Q: A phenylalanine on one of the target's helices sits against three antibody side chains. The target is a CARD domain-containing protein from Salmoninae, and the binder is an antibody Fv, numbered sequentially along each chain.

Target: MAAEGLNKERVNMVKRLTEANIKCLVDILFSKNVINQFEKEAIMEAHGRADKARFLVDITYAKGERASELMITLLKEVDPTLYNDIFLRTDSMDCMDGSTVFNMR

Starting antibody: VH: QVQLVQSGAEVKKPGASVKVSCKASGYTFTNYTMHWVRQAPGQGLEWMGYIQTLAGYTKYNEKFRGKATMTSDTSASTAYMELSSLRSDDTAVYYCARDGDEDEPFLYWGQGTTVTVSS VL: DIVMTQSPSTLSASVGDRVTITCKASQDIIDELAWYQQKPGKAPKLLISDADNLQSGVPSRFSGSGSGTEFTLTISSLQPDDFATYFCQQTAYIPLTFGQGTKLEIK

Folding the sequences together gives this model.
């Protein structure tokens, strides 16, 4: 479900992830051994922000459910506003009952 | 001036393999992804996949997984695509392509390599 | 996979005509749509990126519009040099996919 959610939002992730977001996500994913040095290089040596975002999303999606779930969770920590806009596009005011992710599916 | 120069036309028999080259010039080869696109006679364009040339990371269109193998030689600024177990329906023009610096999709194209598979 | 459907498949027009080609995506691609021109024996040439961004060196008679799932390429006053096949492409999702093409014939 997290992998499908990430893939569904590929176009939005690519358009809206900042260079700073990408660097931060990559550093954390690498430090947690979700991506290896080869994959980190594939992302960070790409020309331009959009290609870095494409590789980040595509590599993470290919890693499967756990990796995809971690990246979505990390986005919430790194850029809460962007996380809300992409993964909680439905009215987030409906989340007042203590759940912030019940509409991601 | 960004330039992509592909290897010449190939005529092959079924079961053979072919390796198409795409030599890049006018830019830092390892900073850009190389895409491959095919165009069968009388048909449209099909994206085959890409290779990130620095790390060698590849992503294939699943239609061509097992058929196509993409590699690069960074010292020669050259990308390669090998097609294995050729069949007559692999007859097509094969292009390499690169995005532009402002994220323009496939701004630069090679001239194309015609691969003909006939018995 | 996202299916890109162009219409018409073939279009005949005279010099000076206004020509419109449409492209429909099977899913919402926002504005991640490119248009290419291809002449016989040549590689495709990028005309428009992101639905409406005209590429440098492309004549201003070419324009693009649309978002979501429906897109158009317009040539405001057809010139003899515009005889070609036109393809749309979505760049939002892997695999990248093209429309089947529209052959523009000049009368």
């Amino acid at each position: 479900m997290a992998a499908e959610g990430l893939n569904k939002e590929r176009v939005n992730m690519v358009k809206r992830l900042t260079e700073a977001n990408i660097k931060c996500l990559v550093d954390i994913l690498f430090s947690k051994n979700v991506i290896n040095q080869f994959e980190k290089e594939a992302i960070m040596e790409a020309h331009g922000r959009a290609d870095k975002a494409r590789f980040l999303v595509d590599i993470t999606y290919a890693k499967g459910e756990r990796a995809s779930e971690l990246m979505i969770t990390l986005l919430k920590e790194v850029d809460p506003t962007l996380y809300n806009d992409i993964f909680l596009r439905t009215d987030s005011m409906d989340c007042m009952d203590g759940s912030t992710v019940f509409n991601m599916r | 001036q960004v330039q992509l120069v592909q290897s010449g036309a190939e005529v092959k028999k079924p079961g053979a393999s072919v390796k198409v080259s795409c030599k890049a010039s006018g830019y830092t080869f390892t900073n850009y992804t190389m895409h491959w696109v095919r165009q069968a006679p009388g048909q449209g364009l099909e994206w085959m996949g890409y290779i990130q040339t620095l790390a060698g990371y590849t992503k294939y269109n699943e239609k061509f997984r097992g058929k196509a193998t993409m590699t690069s030689d960074t010292s020669a600024s050259t990308a390669y695509m090998e097609l294995s177990s050729l069949r007559s329906d692999d007859t097509a023009v094969y292009y390499c392509a690169r995005d532009g610096d402002e994220d323009e999709p496939f701004l630069y194209w090679g001239q194309g390599t015609t691969v003909t598979v006939s018995s | 996979d996202i299916v890109m459907t162009q219409s018409p498949s073939t279009l005949s027009a005279s010099v000076g005509d206004r020509v419109t080609i449409t492209c429909k995506a099977s899913q919402d691609i926002i504005d991640e749509l490119a248009w290419y021109q291809q002449k016989p024996g040549k590689a495709p040439k990028l005309l428009i990126s992101d639905a409406d961004n005209l590429q440098s060196g492309v004549p201003s008679r070419f324009s693009g519009s649309g978002s979501g799932t429906e897109f158009t390429l317009t040539i405001s006053s057809l010139q003899p040099d515009d005889f070609a096949t036109y393809f749309c492409q979505q760049t939002a999702y892997i695999p990248l996919t093209f429309g089947q093409g529209t052959k523009l014939e000049i009368k």

How are mutations judged?

A: Each candidate is compared with the parent sequence, the best design so far. Both the structures and the changes in binding are computed, not measured. Residues without a chain label belong to the target.

Q: What comes of heavy-chain A to I at position 55 and D to Q at 103, with light-chain D to Y at 31?

A: The modelled interface deteriorates sharply. Salt bridges to R54 and K15 lose their acidic partners, and bulk is added beside F38, but no reliable structure emerges to show which matters.

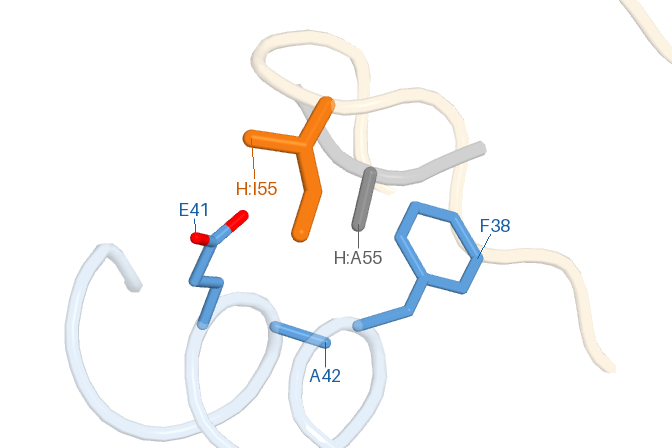
Heavy-chain A to I at position 55 near F38, E41 and A42, with the old side chain gray, the new orange and target residues blue. The close-ups each come from a single predicted structure, whose polar contacts are dashed; the text goes by what most predictions agree on, which may be fewer bonds.

Q: And heavy-chain L to H at position 54?

A: Predicted binding is essentially unchanged, so the parent sequence stays. This CDR-H2 histidine still rests against E45 and adds a hydrogen bond to the E41 backbone, perhaps offset by lost hydrogen bonds to H47.

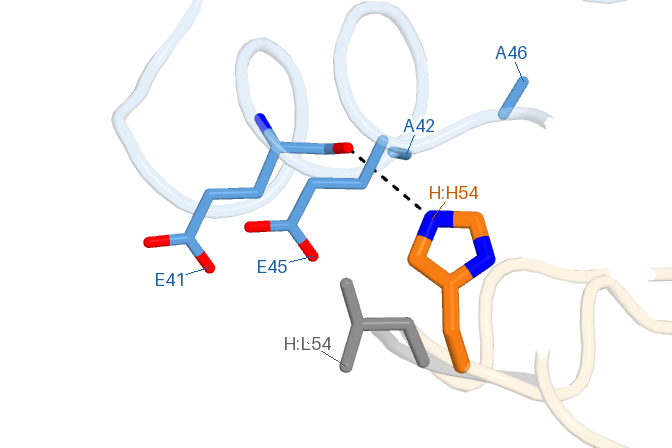
Heavy-chain L to H at position 54, beside E41 and E45.

Q: What about light-chain Y to F at position 93?

A: It is predicted to diminish binding greatly. Without its hydroxyl, this CDR-L3 ring touches N7 and K8 but gives up a hydrogen bond to the K8 backbone and contact with R10 and V11. Heavy-chain hydrogen bonds to H47 also disappear.

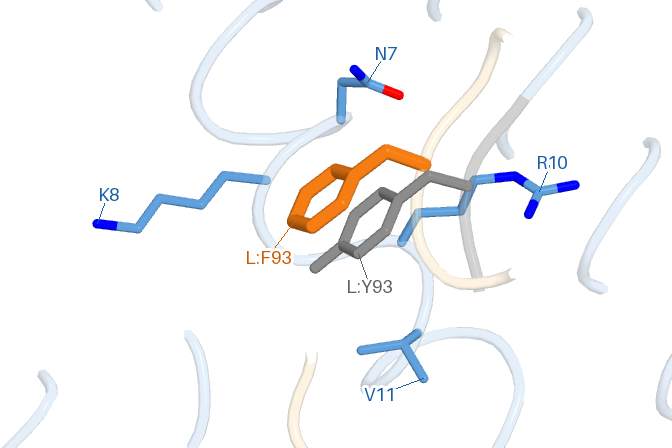
Light-chain Y to F at position 93, with N7, K8, R10 and V11.

Q: Heavy-chain N to D at position 31, T to V at 33 and Y to N at 57?

A: Together they are predicted to destabilize the complex severely. The original residues meet H47, F55 and I59 respectively; their replacements cannot be placed with confidence.

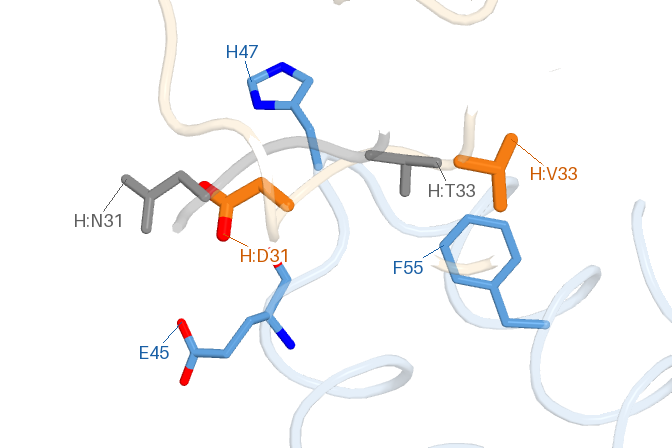
Heavy-chain N to D at position 31 and T to V at 33, near H47 and F55.

Q: How about heavy-chain L to K at position 54 and A to T at 55, with light-chain T to S at 91?

A: The modelled interface improves, and this becomes the parent sequence. Lysine keeps leucine's packing against E45 and adds a salt bridge to it. The new threonine meets E41 where alanine met F38, and serine gains a backbone hydrogen bond to R10. Charge pairing plausibly helps, though no mutation is isolated.

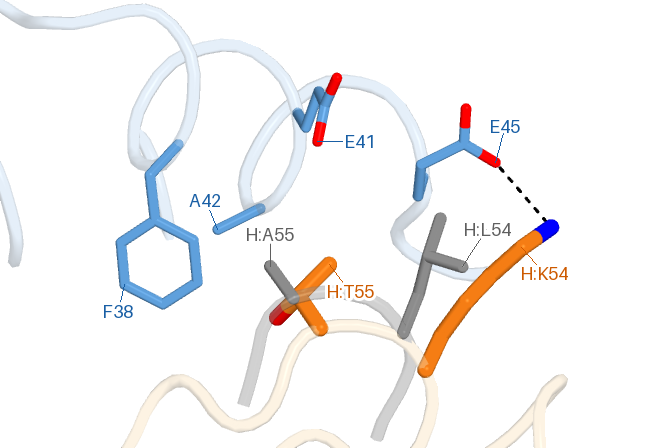
Heavy-chain L to K at position 54 and A to T at 55, near F38, E41 and E45.

Q: Heavy-chain Y to F at position 50 and Q to Y at 52, plus light-chain A to S at 92?

A: Predicted binding diminishes steeply, leaving no dependable structure. Both heavy-chain positions lie against F55 in the parent sequence, and the glutamine hydrogen-bonds to the A42 backbone, a fit that bulkier tyrosine may spoil.

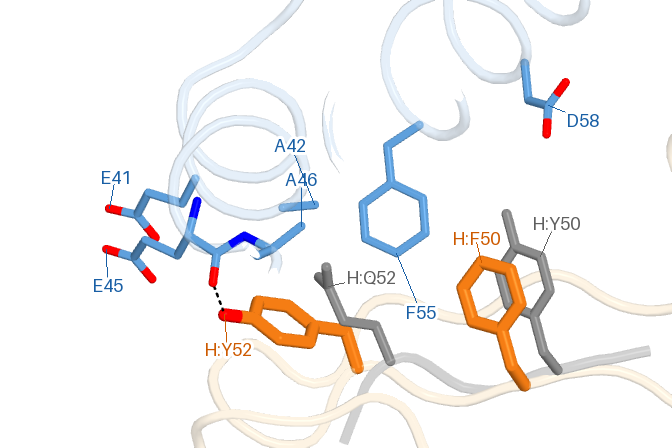
Heavy-chain Y to F at position 50 and Q to Y at 52, near A42 and F55.

Q: What follows from heavy-chain Y to Q at position 32 and Q to I at 52, with light-chain Y to E at 93?

A: The modelled interface deteriorates badly. The new glutamine leaves H47, isoleucine keeps F55 but loses the A42 hydrogen bond, and glutamate reaches only N7 where tyrosine covered K8, R10 and V11.

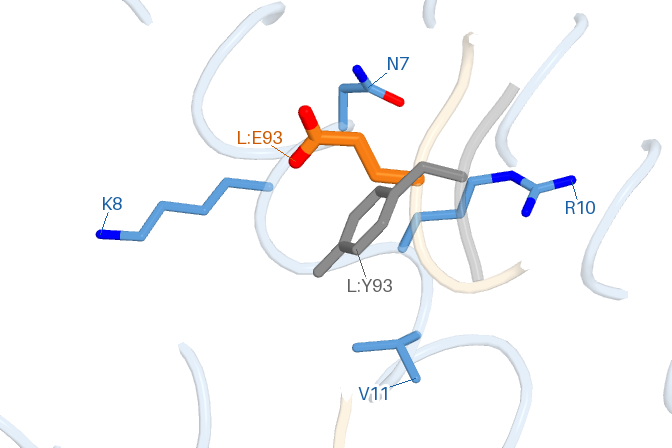
Light-chain Y to E at position 93, with N7, K8, R10 and V11.

Q: Light-chain S to Y at position 91?

A: This is predicted to destabilize the complex greatly. The backbone hydrogen bond to R10 goes, although light-chain E32 gains a salt bridge to R54. The ring may be too large to preserve the loop's fit.

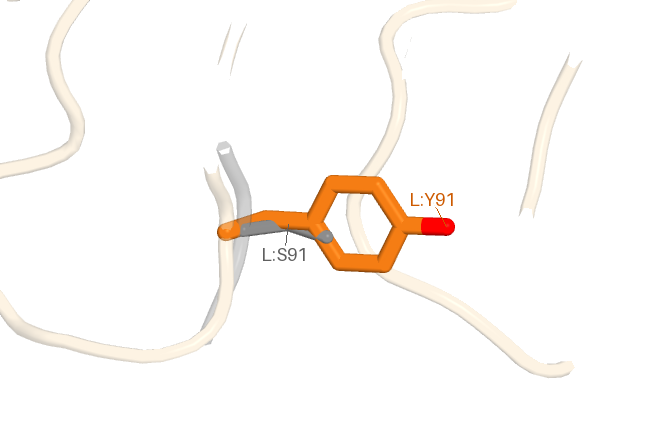
Light-chain S to Y at position 91.

Q: Light-chain I to Y at position 30?

A: It is predicted to boost binding and is carried forward. Isoleucine touches V11 and K15 from CDR-L1; tyrosine keeps V11 and hydrogen-bonds to the K8 backbone. A ring with a polar tip seems to suit this spot.

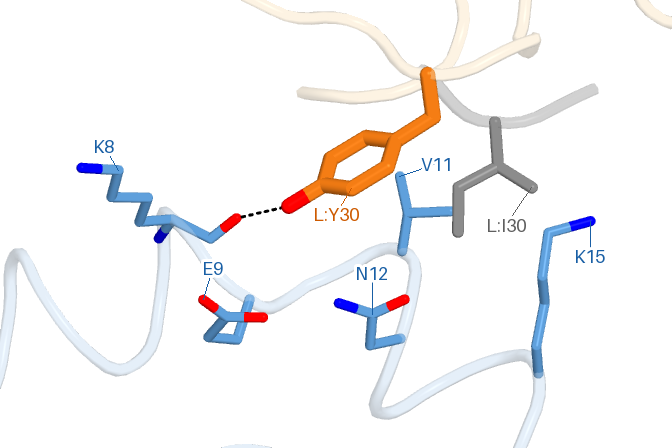
Light-chain I to Y at position 30, near K8, V11 and K15.

Q: Heavy-chain N to D at position 31, T to D at 33 and T to P at 53, with light-chain I to S at 94?

A: The modelled interface deteriorates. The first aspartate largely slips off H47, while the second presses a charge against nonpolar F55, possibly at a cost. Neither proline nor serine holds a lasting target contact.

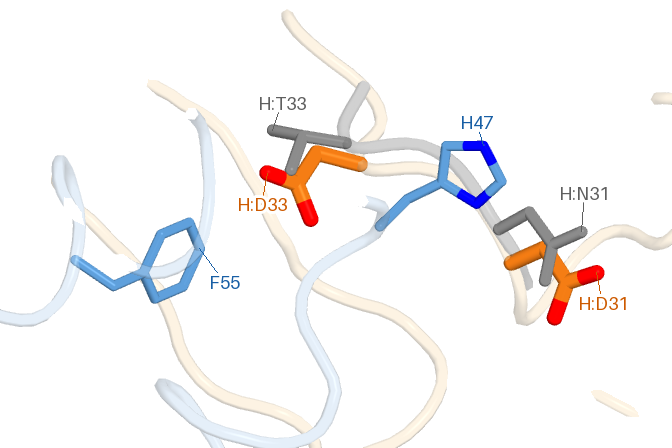
Heavy-chain N to D at position 31 and T to D at 33, with H47 and F55.

Q: And heavy-chain K to N at position 54, with light-chain Y to F at 30 and E to K at 32?

A: These are predicted to diminish binding drastically, and the bound arrangement is uncertain. They remove the groups that pair with E45, the K8 backbone and K15, and the new lysine may repel K15.

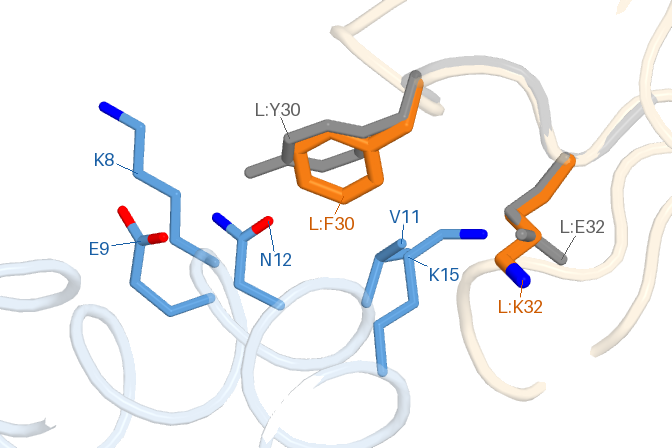
Light-chain Y to F at position 30 and E to K at 32, overlaid on the parent sequence's pose near K8, V11 and K15.

Q: Light-chain E to Y at position 32 alone?

A: The modelled complex is strongly destabilized, with no trustworthy placement. Glutamate lies against V11 and pairs with K15, so its charge probably matters.

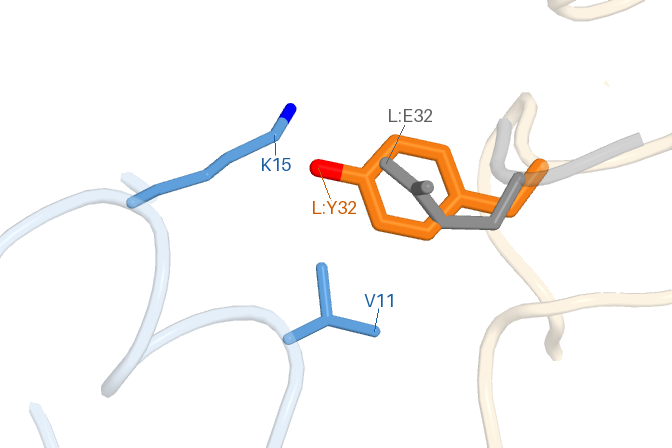
Light-chain E to Y at position 32, beside V11 and K15.

Q: Heavy-chain N to D at position 31 and T to N at 33, plus light-chain Y to E at 30?

A: The modelled interface deteriorates greatly. Contacts with H47 and V11 persist and asparagine meets F55, but glutamate lacks tyrosine's hydrogen bond to K8. Heavy-chain D99 also comes near D51, where like charges may repel.

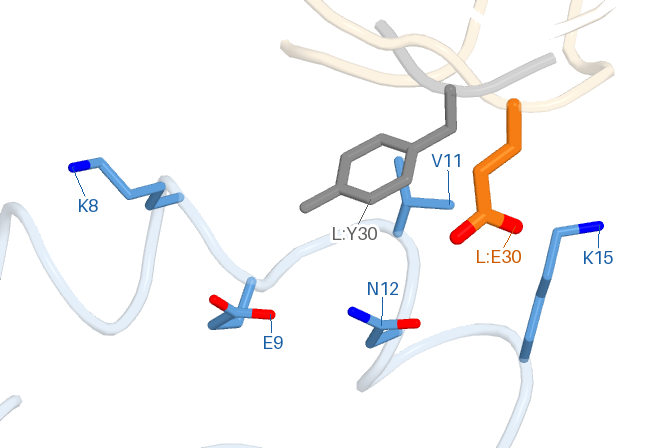
Light-chain Y to E at position 30, near K8, E9 and V11.

Q: What of heavy-chain Y to F at position 32, with light-chain Y to F at 93, I to S at 94 and P to L at 95?

A: This candidate is predicted to stabilize the complex and becomes the parent sequence. Serine settles against D58, which isoleucine only grazed. Light-chain F93 keeps N7 and K8 but loses R10 and the K8 hydrogen bond, while the other two positions make no steady contact. That hardly explains the gain; since light-chain F93 fared poorly alone, its surroundings probably matter.

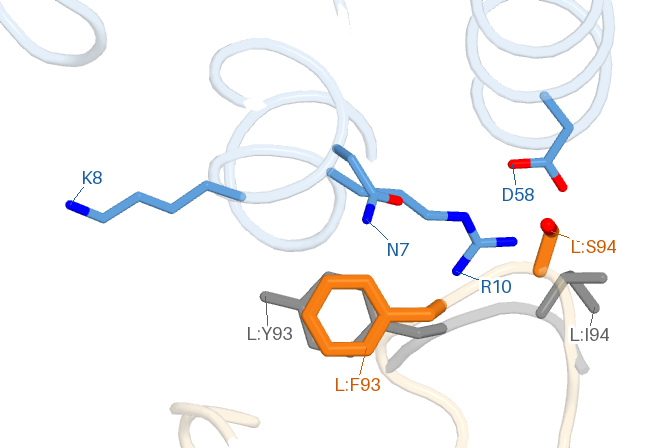
Light-chain Y to F at position 93 and I to S at 94, near N7, K8 and D58.

Q: Heavy-chain Y to I at position 57, with light-chain A to W at 92 and F to E at 93?

A: Binding is predicted to diminish sharply, without a credible structure. Isoleucine may fail to span F38, A42, F55 and I59 as tyrosine does, tryptophan may crowd R10, and the ring against N7 and K8 is gone.

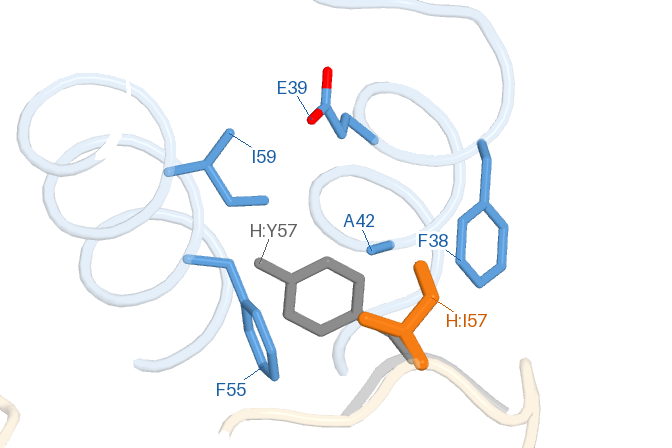
Heavy-chain Y to I at position 57, overlaid on the parent sequence's pose near F38, A42, F55 and I59.

Q: Heavy-chain T to A at position 55, with light-chain F to Y at 93 and S to I at 94?

A: With these reversions, the modelled interface deteriorates. Isoleucine adds contacts with N7 and Y61, and tyrosine keeps N7 and K8. However, alanine meets A42 instead of E45, heavy-chain K54 loses its salt bridge, and light-chain A92 loses its hydrogen bond to R10, which may outweigh the additions.

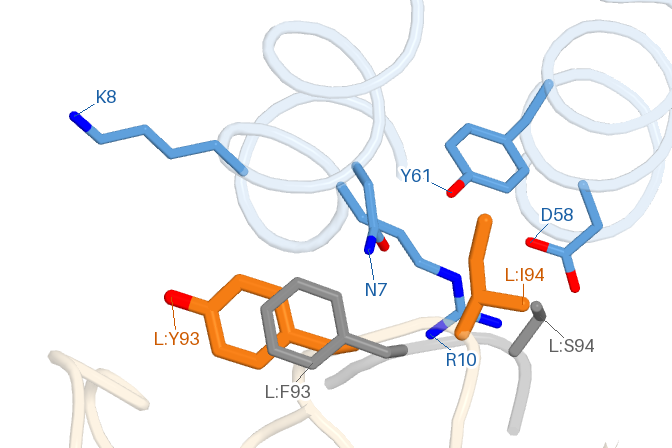
Light-chain F to Y at position 93 and S to I at 94, near N7, K8, D58 and Y61.

Q: Heavy-chain D to W at position 103?

A: It is predicted to destabilize the complex. This CDR-H3 aspartate pairs with R54, which tryptophan merely brushes. The salt bridge seems worth the nearby like charge of D51.

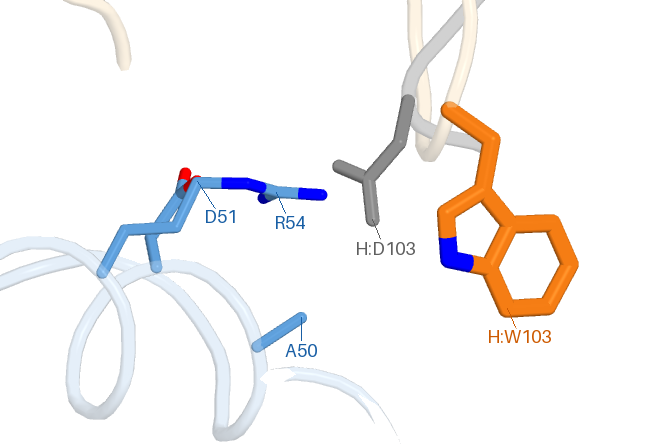
Heavy-chain D to W at position 103, with A50, D51 and R54.

Q: Which design comes out best?

A: The one carrying heavy-chain F32, K54 and T55 with light-chain Y30, S91, F93, S94 and L95. Its interface is confidently modelled and greatly improved over the start.

Final sequence: VH: QVQLVQSGAEVKKPGASVKVSCKASGYTFTNFTMHWVRQAPGQGLEWMGYIQTKTGYTKYNEKFRGKATMTSDTSASTAYMELSSLRSDDTAVYYCARDGDEDEPFLYWGQGTTVTVSS VL: DIVMTQSPSTLSASVGDRVTITCKASQDIYDELAWYQQKPGKAPKLLISDADNLQSGVPSRFSGSGSGTEFTLTISSLQPDDFATYFCQQSAFSLLTFGQGTKLEIK

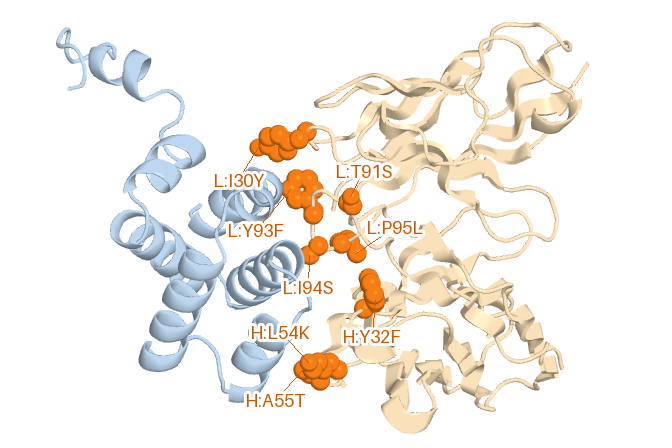
The final complex, with the target pale blue, the binder pale orange and mutated side chains as orange spheres.

Q: So what does this target want from a binder?

A: The predictions favor complementary charges: acids at light-chain 31 and 32 for K15, aspartate at heavy-chain 103 for R54, and lysine at heavy-chain 54 for E45. Around F55, they favor heavy-chain aromatics Y50 and Y57, with heavy-chain Q52 bonding to the A42 backbone. Near R10 and V11, they favor tyrosine at light-chain 30, whose hydrogen bond ends up on E9, and small residues at light-chain 91 and 92. Several of these preferences rest on combined mutations. The clearest things to avoid are a bulky ring at light-chain 91 and trading salt-bridging acids for aromatics.